Designing a minibinder for a Perkinsela leucine-rich repeat protein

The target is a leucine-rich repeat protein from Perkinsela sp. CCAP 1560/4, possibly one domain of it.

Target sequence: MDQPGRLPQRMRYLNVLKNELSGYLNLARLPDTLKYFMAGKNQFSGSVHFTRLPAVLKILELSCNQLSGPLDLTRLPSSLSTLCLNKNSFSGTVDLSQLPQGLEQLYFSNNALSGEAFISDTFFDRVKVRDTNIIKRHMG

Starting binder sequence: MSDEEIDIFMKLLAKAVKEIFDEFDVDFDVLYDLMEELEKEMLKIVEKAKNNEELKRKFEEVAEEKVKEFKEKVRKRQ

Predicted structure:
């Protein structure tokens, strides 16, 4: 299933893990009801926009793909609790100053991200940056 | 699975993933087998459980067992 935006509008859970799916991933087309989207370990490529996610989304798992480009994490939905972006080719710097208060885990290890990321004490241990060039700094 | 069963499964799955990453520096790739195993166990429990309270309790027990087994495998590789 290469185009999740064609899914039924009442869908709450979509799991396409480990399916060798490829092409561009358009998250703006996800159903507004979607709470859980698992698309890791595929061959999705290109850039991804995180600024139009479903408002009720709780878990987004996109690790182990070939996704690239910058990360804009400044407009994540307030419901989001887990974001997994490990093992992709995301690059550039990342602004972690506007994370939703309910975010419990943010993973983006094994990417080409770099620069300083200023993280509040609340989120400092929740952000995993292993195998990136990011330097975590306490906000303040 | 129903919407409520999916919510229970996903919350407990996220907890298991967090527990592993809090303790180990593992490649995310190794977690997909655990995630598939936990989904299979959840489906078996859904068939037998009388209500969501029993389903949550039984899955928590199985998840703790599978996470413990996974941690032991990771420790042996270190």
């Amino acid at each position: 299933m290469d185009q999740p935006g064609r899914l039924p509008q009442r869908m709450r859970y979509l799991n396409v893990l480990k399916n060798e799916l490829s092409g561009y991933l358009n998250l703006a087309r996800l159903p507004d009801t979607l709470k859980y989207f698992m698309a890791g370990k595929n061959q999705f490529s290109g850039s991804v926009h995180f600024t139009r996610l479903p408002a009720v989304l709780k878990i987004l798992e996109l690790s182990c793909n070939q996704l690239s480009g910058p990360l804009d994490l400044t407009r994540l939905p307030s419901s989001l609790s887990t974001l997994c972006l490990n093992k992709n080719s995301f690059s550039g710097t990342v602004d972690l100053s506007q994370l939703p208060q309910g975010l419990e885990q943010l993973y983006f290890s094994n990417n080409a991200l770099s620069g300083e990321a200023f993280i509040s004490d609340t989120f400092f241990d929740r952000v995993k940056v292993r195998d990136t060039n990011i330097i975590k700094r306490h906000m303040g | 699975m129903s919407d409520e069963e999916i919510d229970i499964f996903m919350k407990l799955l996220a907890k298991a993933v967090k527990e592993i990453f809090d303790e180990f520096d593992v490649d995310f790739d190794v977690l997909y087998d655990l995630m598939e195993e936990l989904e299979k166990e959840m489906l078996k429990i859904v068939e037998k459980a009388k209500n969501n309270e029993e389903l949550k309790r039984k899955f928590e027990e199985v998840a703790e067992e599978k996470v413990k087994e996974f941690k032991e495998k990771v420790r042996k590789r270190q």

Every structure and change in binding described here is a prediction, not a measurement.

What happens when the starting binder receives Phe21Arg/Phe28Glu? Predicted affinity increases greatly, and this design becomes the current lead. In the binder's first helix, Phe21 rested against the target's Tyr107. Arg21 keeps that contact, touches Cys84 and forms a salt bridge with Glu61. In the second helix, Phe28 lay over the target's Glu61, Ser63, Cys84 and Asn86, whereas Glu28 hydrogen-bonds to Asn86, though it sits near the like charge of Glu61. This polar patch seems to suit polar partners, but neither replacement can be credited alone.

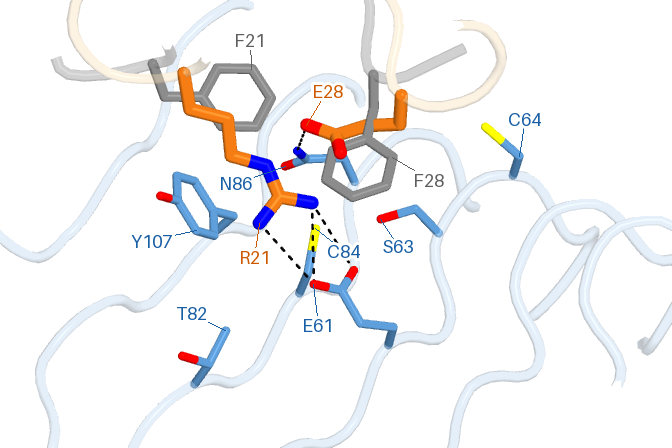
Phe21Arg/Phe28Glu near the target's Glu61, Asn86 and Tyr107, with old side chains gray, new ones orange and target residues blue. The close-ups each come from a single predicted structure, whose polar contacts are dashed; the text counts only contacts that most of the models share.

How does Tyr32Phe/Glu36Asn fare in the second helix? The modelled interface improves, and both replacements are kept. Phe32 gives up the tyrosine's hydrogen bond to the target's Glu61 but stays nestled among Leu17, Lys18, Gly40, Lys41 and Glu61, so the hydroxyl appears dispensable. Glu36 only grazed the target, while the shorter, neutral Asn36 hydrogen-bonds to its Asn15. The binder's Glu28 also gains a salt bridge with the target's Lys87 and no longer crowds Glu61.

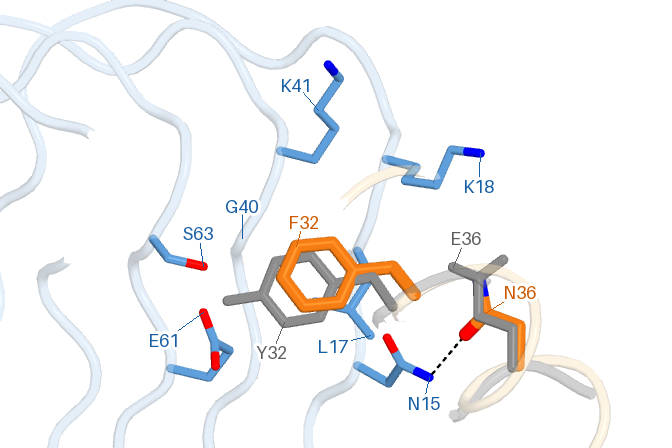
Tyr32Phe/Glu36Asn with the target's Asn15, Leu17, Lys18, Gly40, Lys41 and Glu61.

What does Met35Leu/Glu39Leu do further along that helix? Computed binding goes down sharply, so the current lead stands. Met35 reached the target's Leu17 and Met38, and Glu39 hydrogen-bonded to its Tyr13 and Asn15. Both leucines make only glancing contact. Leucine has less reach than methionine and no polar tip, so either loss could matter.

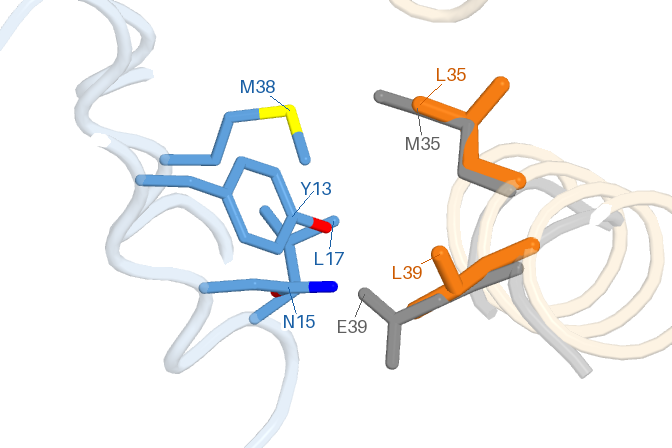
Met35Leu/Glu39Leu with the target's Tyr13, Asn15, Leu17 and Met38.

And Glu28Asp/Glu39Arg? The pair is strongly disfavored by the calculation and is dropped. Asp28 keeps the hydrogen bond to the target's Asn86 but, being a carbon shorter, loses the salt bridge to Lys87. Arg39 merely brushes the target's Tyr13 and Asn15, without the glutamate's hydrogen bonds. This round cannot separate the two losses.

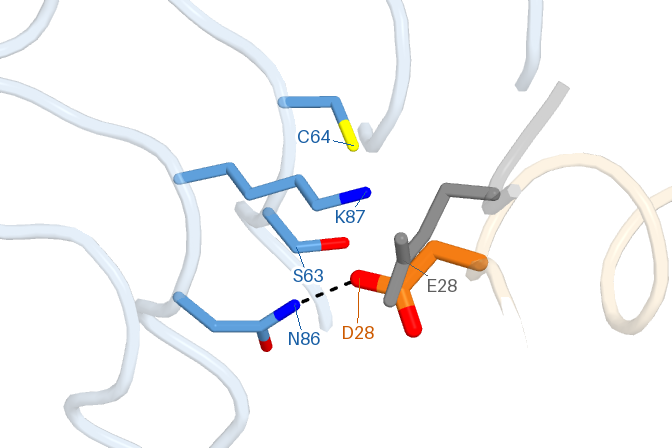
Glu28Asp with the target's Ser63, Cys64, Asn86 and Lys87.

What is the effect of Ile6Trp in the first helix? The design ranks worse and is set aside. Ile6 fitted against the target's Arg12, Tyr13 and Tyr36, while Trp6 touches only Tyr13. The broad, rigid ring probably cannot settle where the compact isoleucine sits: a larger side chain need not make more contact.

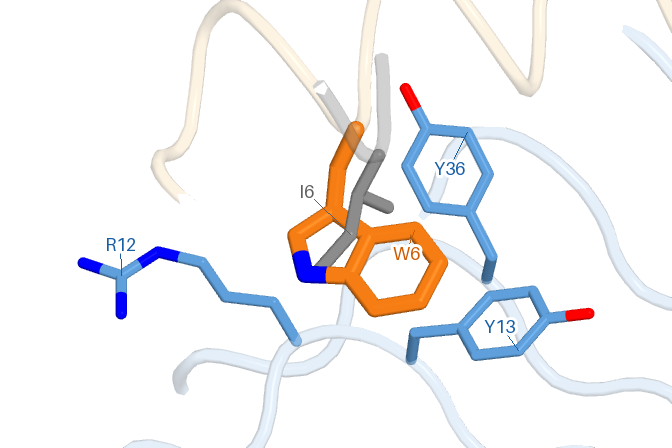
Ile6Trp with the target's Arg12, Tyr13 and Tyr36.

How does Asp27Glu/Phe32Leu compare? Predicted affinity is essentially unchanged, and the current lead stays. In the loop between the helices, the longer Glu27 forms a salt bridge with the target's Lys87, which Asp27 hardly reached. However, the binder's Glu28 loses its own bridge to that lysine, so one partner seems to replace another. Leu32 touches the same target residues as Phe32, suggesting that an aromatic ring is not essential there.

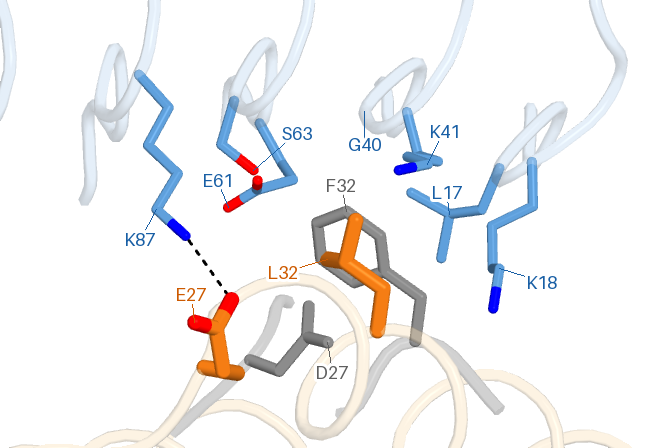
Asp27Glu/Phe32Leu with the target's Leu17, Lys18, Gly40, Lys41, Glu61 and Lys87.

What comes of Glu28Gln/Glu39Lys? The modelled interface deteriorates greatly, and neither replacement is kept. Gln28 hydrogen-bonds to the target's Ser63 and Asn86 but has no charge to pair with Lys87. Lys39, like arginine before it, fails to hydrogen-bond to the target's Tyr13 and Asn15. Those groups may need an acceptor such as a carboxylate, although position 28 could share the blame.

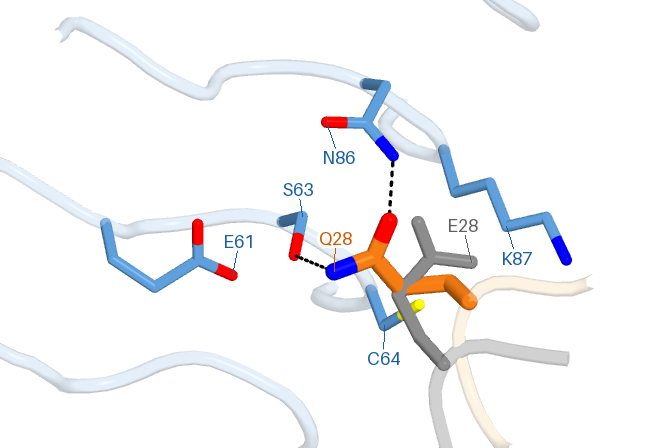
Glu28Gln with the target's Ser63, Cys64, Asn86 and Lys87.

What about Asp29Trp, early in the second helix? Computed binding goes down, and the replacement is discarded. Asp29 formed a salt bridge and a backbone hydrogen bond with the target's Lys18. Trp29 instead lies against the target's Cys64 and Lys87, and the binder's Glu28 loses its close fit with both. The ring seems to cost a charge pair while intruding on its neighbor.

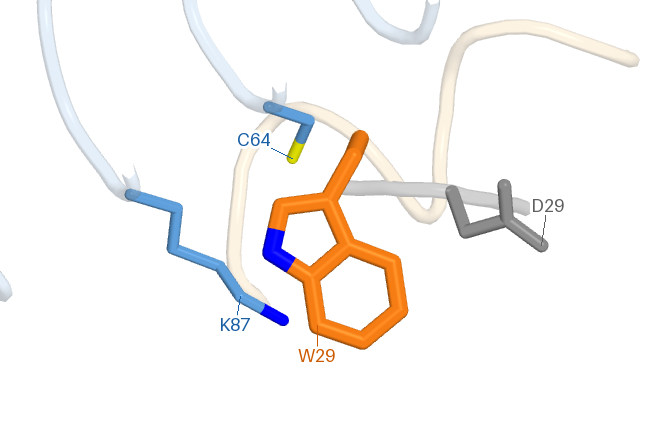
Asp29Trp with the target's Cys64 and Lys87, the old binder laid onto the new pose.

What follows from Leu43Lys? It is favored by the calculation and joins the current lead. Neither side chain at this second-helix position makes lasting contact with the target. The binder's Asn36 gains a hydrogen bond to the backbone of the target's Leu17, while contacts from the binder's Phe9 and Asp29 are lost. These shifts do not clearly explain the gain.

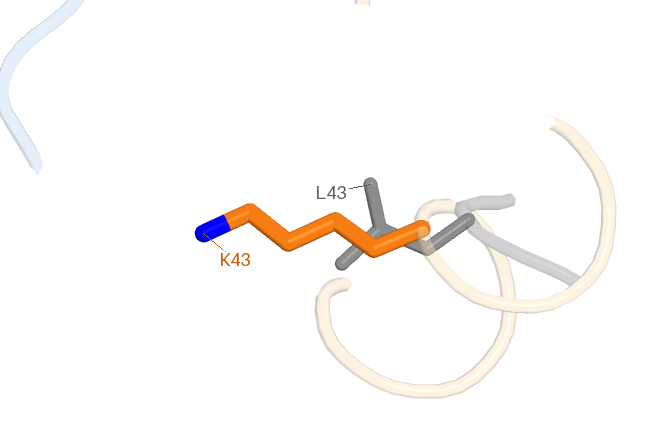
Leu43Lys, with no target residue close enough to be drawn.

How does the first helix respond to Asp7Tyr/Met10Thr? The design ranks far worse and is not carried forward. Asp7 formed salt bridges with the target's Arg12 and Lys35 and a hydrogen bond with Tyr36, while Met10 lay against Tyr13, Tyr36 and Met38. The variant cannot be placed reliably, so its contacts are unknown. Removing both a charge and a long nonpolar side chain plausibly unseats this helix.

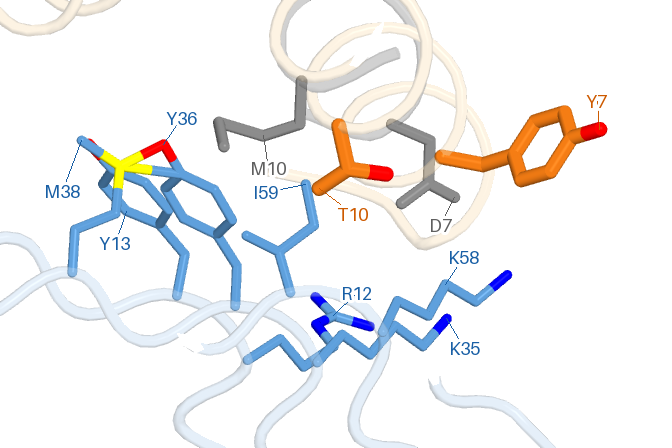
Asp7Tyr/Met10Thr with the target's Arg12, Tyr13, Lys35, Tyr36 and Met38.

Where does Asp7Asn/Phe32Pro leave the design? Predicted affinity decreases steeply, and the current lead is retained. Asn7 preserves the hydrogen bond to the target's Tyr36 but neither of the salt bridges. Pro32 still touches the target's Leu17 and Lys41 but loses Lys18, Gly40 and Glu61. Proline also lacks the backbone NH that a helix uses for hydrogen bonding, so distortion may add to the cost.

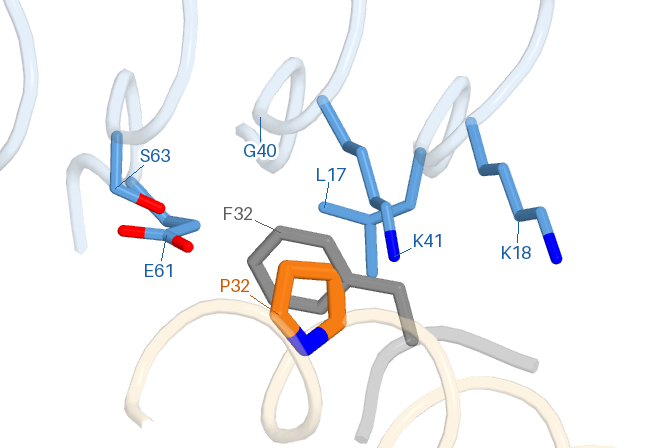
Phe32Pro with the target's Leu17, Lys18, Gly40, Lys41 and Glu61.

What does the calculation make of Asp7Trp/Met10Ile? It strongly disfavors the pair, which is dropped. Again there is no trustworthy placement from which to read contacts. Tryptophan cannot offer the aspartate's charge to the target's Arg12 and Lys35. Isoleucine is nonpolar like methionine, but shorter and branched near the backbone, so it may fit poorly against the target's tyrosines. Either replacement could be responsible.

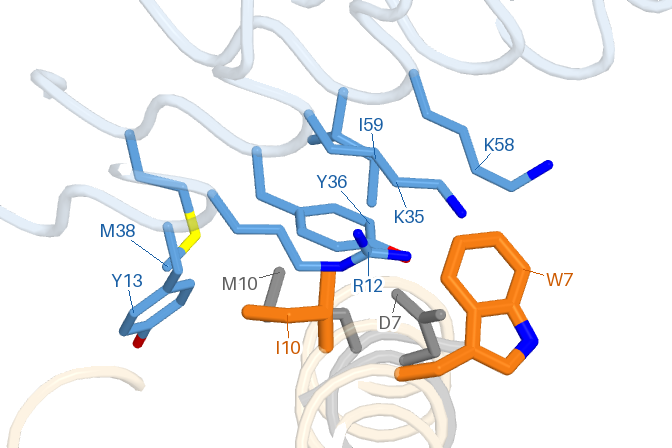
Asp7Trp/Met10Ile with the target's Arg12, Tyr13, Lys35, Tyr36 and Met38, the variant laid onto the earlier design's pose.

What happens with Glu28Ala alone? Computed binding falls a long way, so the glutamate stays. Glu28 touched the target's Cys64, hydrogen-bonded to Asn86 and paired with Lys87, whereas Ala28 holds no steady contact. The binder's Asp27 picks up a salt bridge to Lys87 without making up the loss. This round isolates position 28 and suggests that its value lies in reach, charge and hydrogen bonding together.

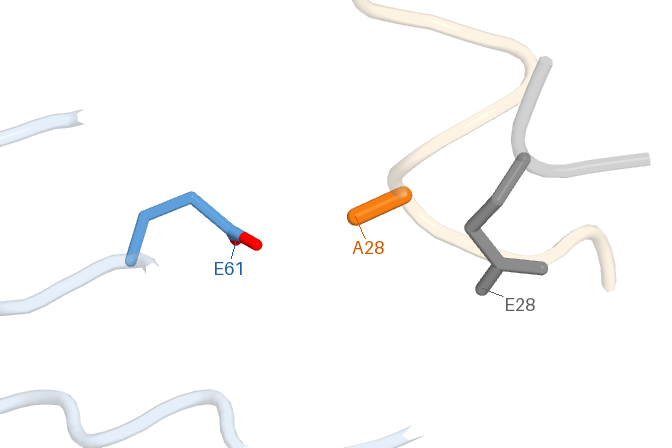
Glu28Ala with the target's Glu61, the old binder laid onto the new pose.

How does Asp22Asn/Asp29Asn fare? It ranks worse and is left behind. Asp22, in the first helix, only skimmed the target's Tyr107 and Lys128, and Asn22 makes no persistent contact. Asp29 had salt bridges with the target's Lys18 and Lys41, which Asn29 trades for hydrogen bonds to Lys18. The lost charge at 29 is the likelier cause, in line with the tryptophan result, though it is not isolated here.

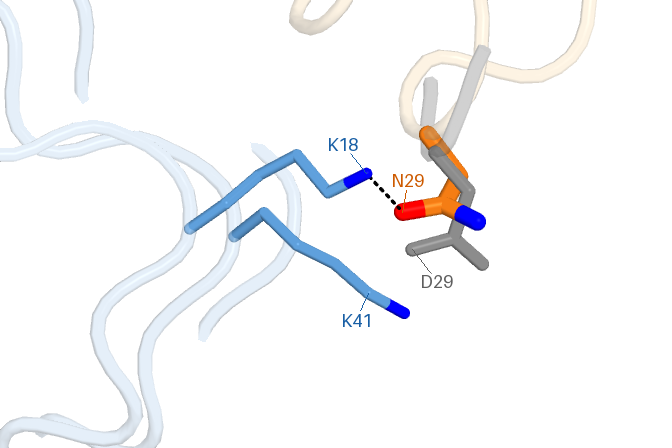
Asp29Asn with the target's Lys18 and Lys41.

What does Asp25Asn do in the loop? The ranking is about level, and the current lead is kept. Asp25 made only marginal contact with the target's Lys87 and Arg130, and Asn25 just grazes Arg130. A charge so loosely engaged appears to contribute little.

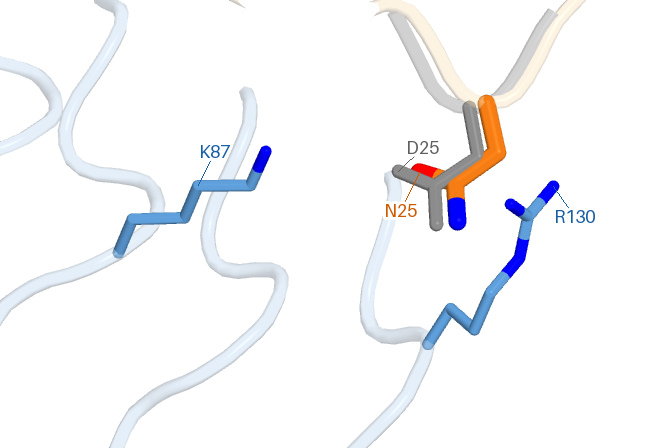
Asp25Asn with the target's Lys87 and Arg130.

And Ile6Leu/Glu39Leu? The modelled interface deteriorates severely, and the pair is not adopted. Leu6 keeps the isoleucine's contacts with the target's Arg12, Tyr13 and Tyr36. Leu39 still touches the target's Tyr13 but cannot hydrogen-bond to it or to Asn15. That points to position 39, especially as every design lacking Glu39 ranks far worse, although it is never replaced alone.

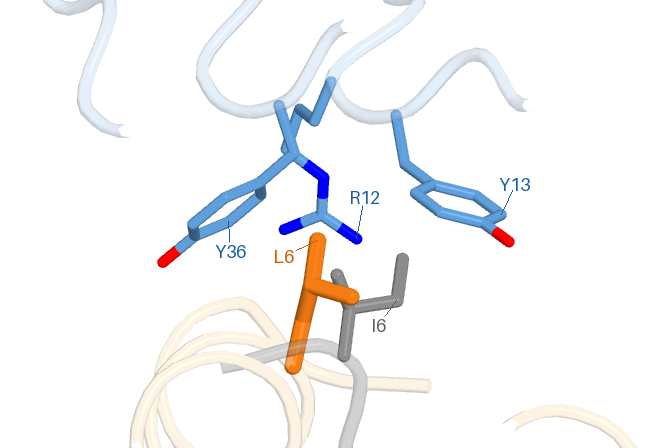
Ile6Leu with the target's Arg12, Tyr13 and Tyr36.

The best design overall comes from round nine and carries Phe21Arg/Phe28Glu/Tyr32Phe/Glu36Asn/Leu43Lys. It ranks far better than the start, and its interface is predicted with confidence.

Final binder sequence: MSDEEIDIFMKLLAKAVKEIRDEFDVDEDVLFDLMNELEKEMKKIVEKAKNNEELKRKFEEVAEEKVKEFKEKVRKRQ

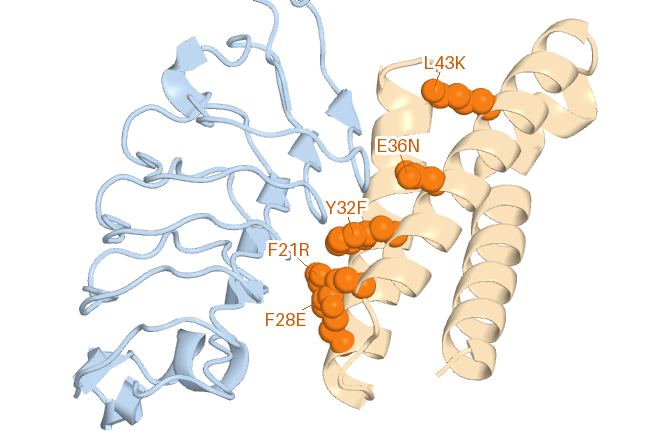
The whole final complex, with the target pale blue, the binder pale orange and the side chains that differ from the start as orange spheres.

For this target, the predictions favor nonpolar contacts flanked by well-placed charges. On the binder's first helix, they favor compact Ile6 and flexible Met10 against the target's Tyr13 and Tyr36, Asp7 facing Arg12 and Lys35, and Arg21 reaching Glu61. On the second, they favor Glu28 for the target's Asn86 and Lys87, Asp29 for Lys18 and Lys41, and phenylalanine, or perhaps leucine, at 32 beside Leu17. Further along, Met35 meets the target's Leu17 and Met38, Asn36 hydrogen-bonds to Asn15 and the Leu17 backbone, and Glu39 to Tyr13 and Asn15. Lysine at binder position 43 is favored for unclear reasons, while loop positions 25 and 27 appear tolerant of conservative changes.

The predictions argue against tryptophan at binder positions 6 or 29 and against trimming Glu28 to alanine. With less certainty, because the evidence comes from paired replacements, they also discourage proline at 32, shorter side chains at 10 or 35, a shorter or neutral substitute for Glu28, and giving up the carboxylate at 7, 29 or 39.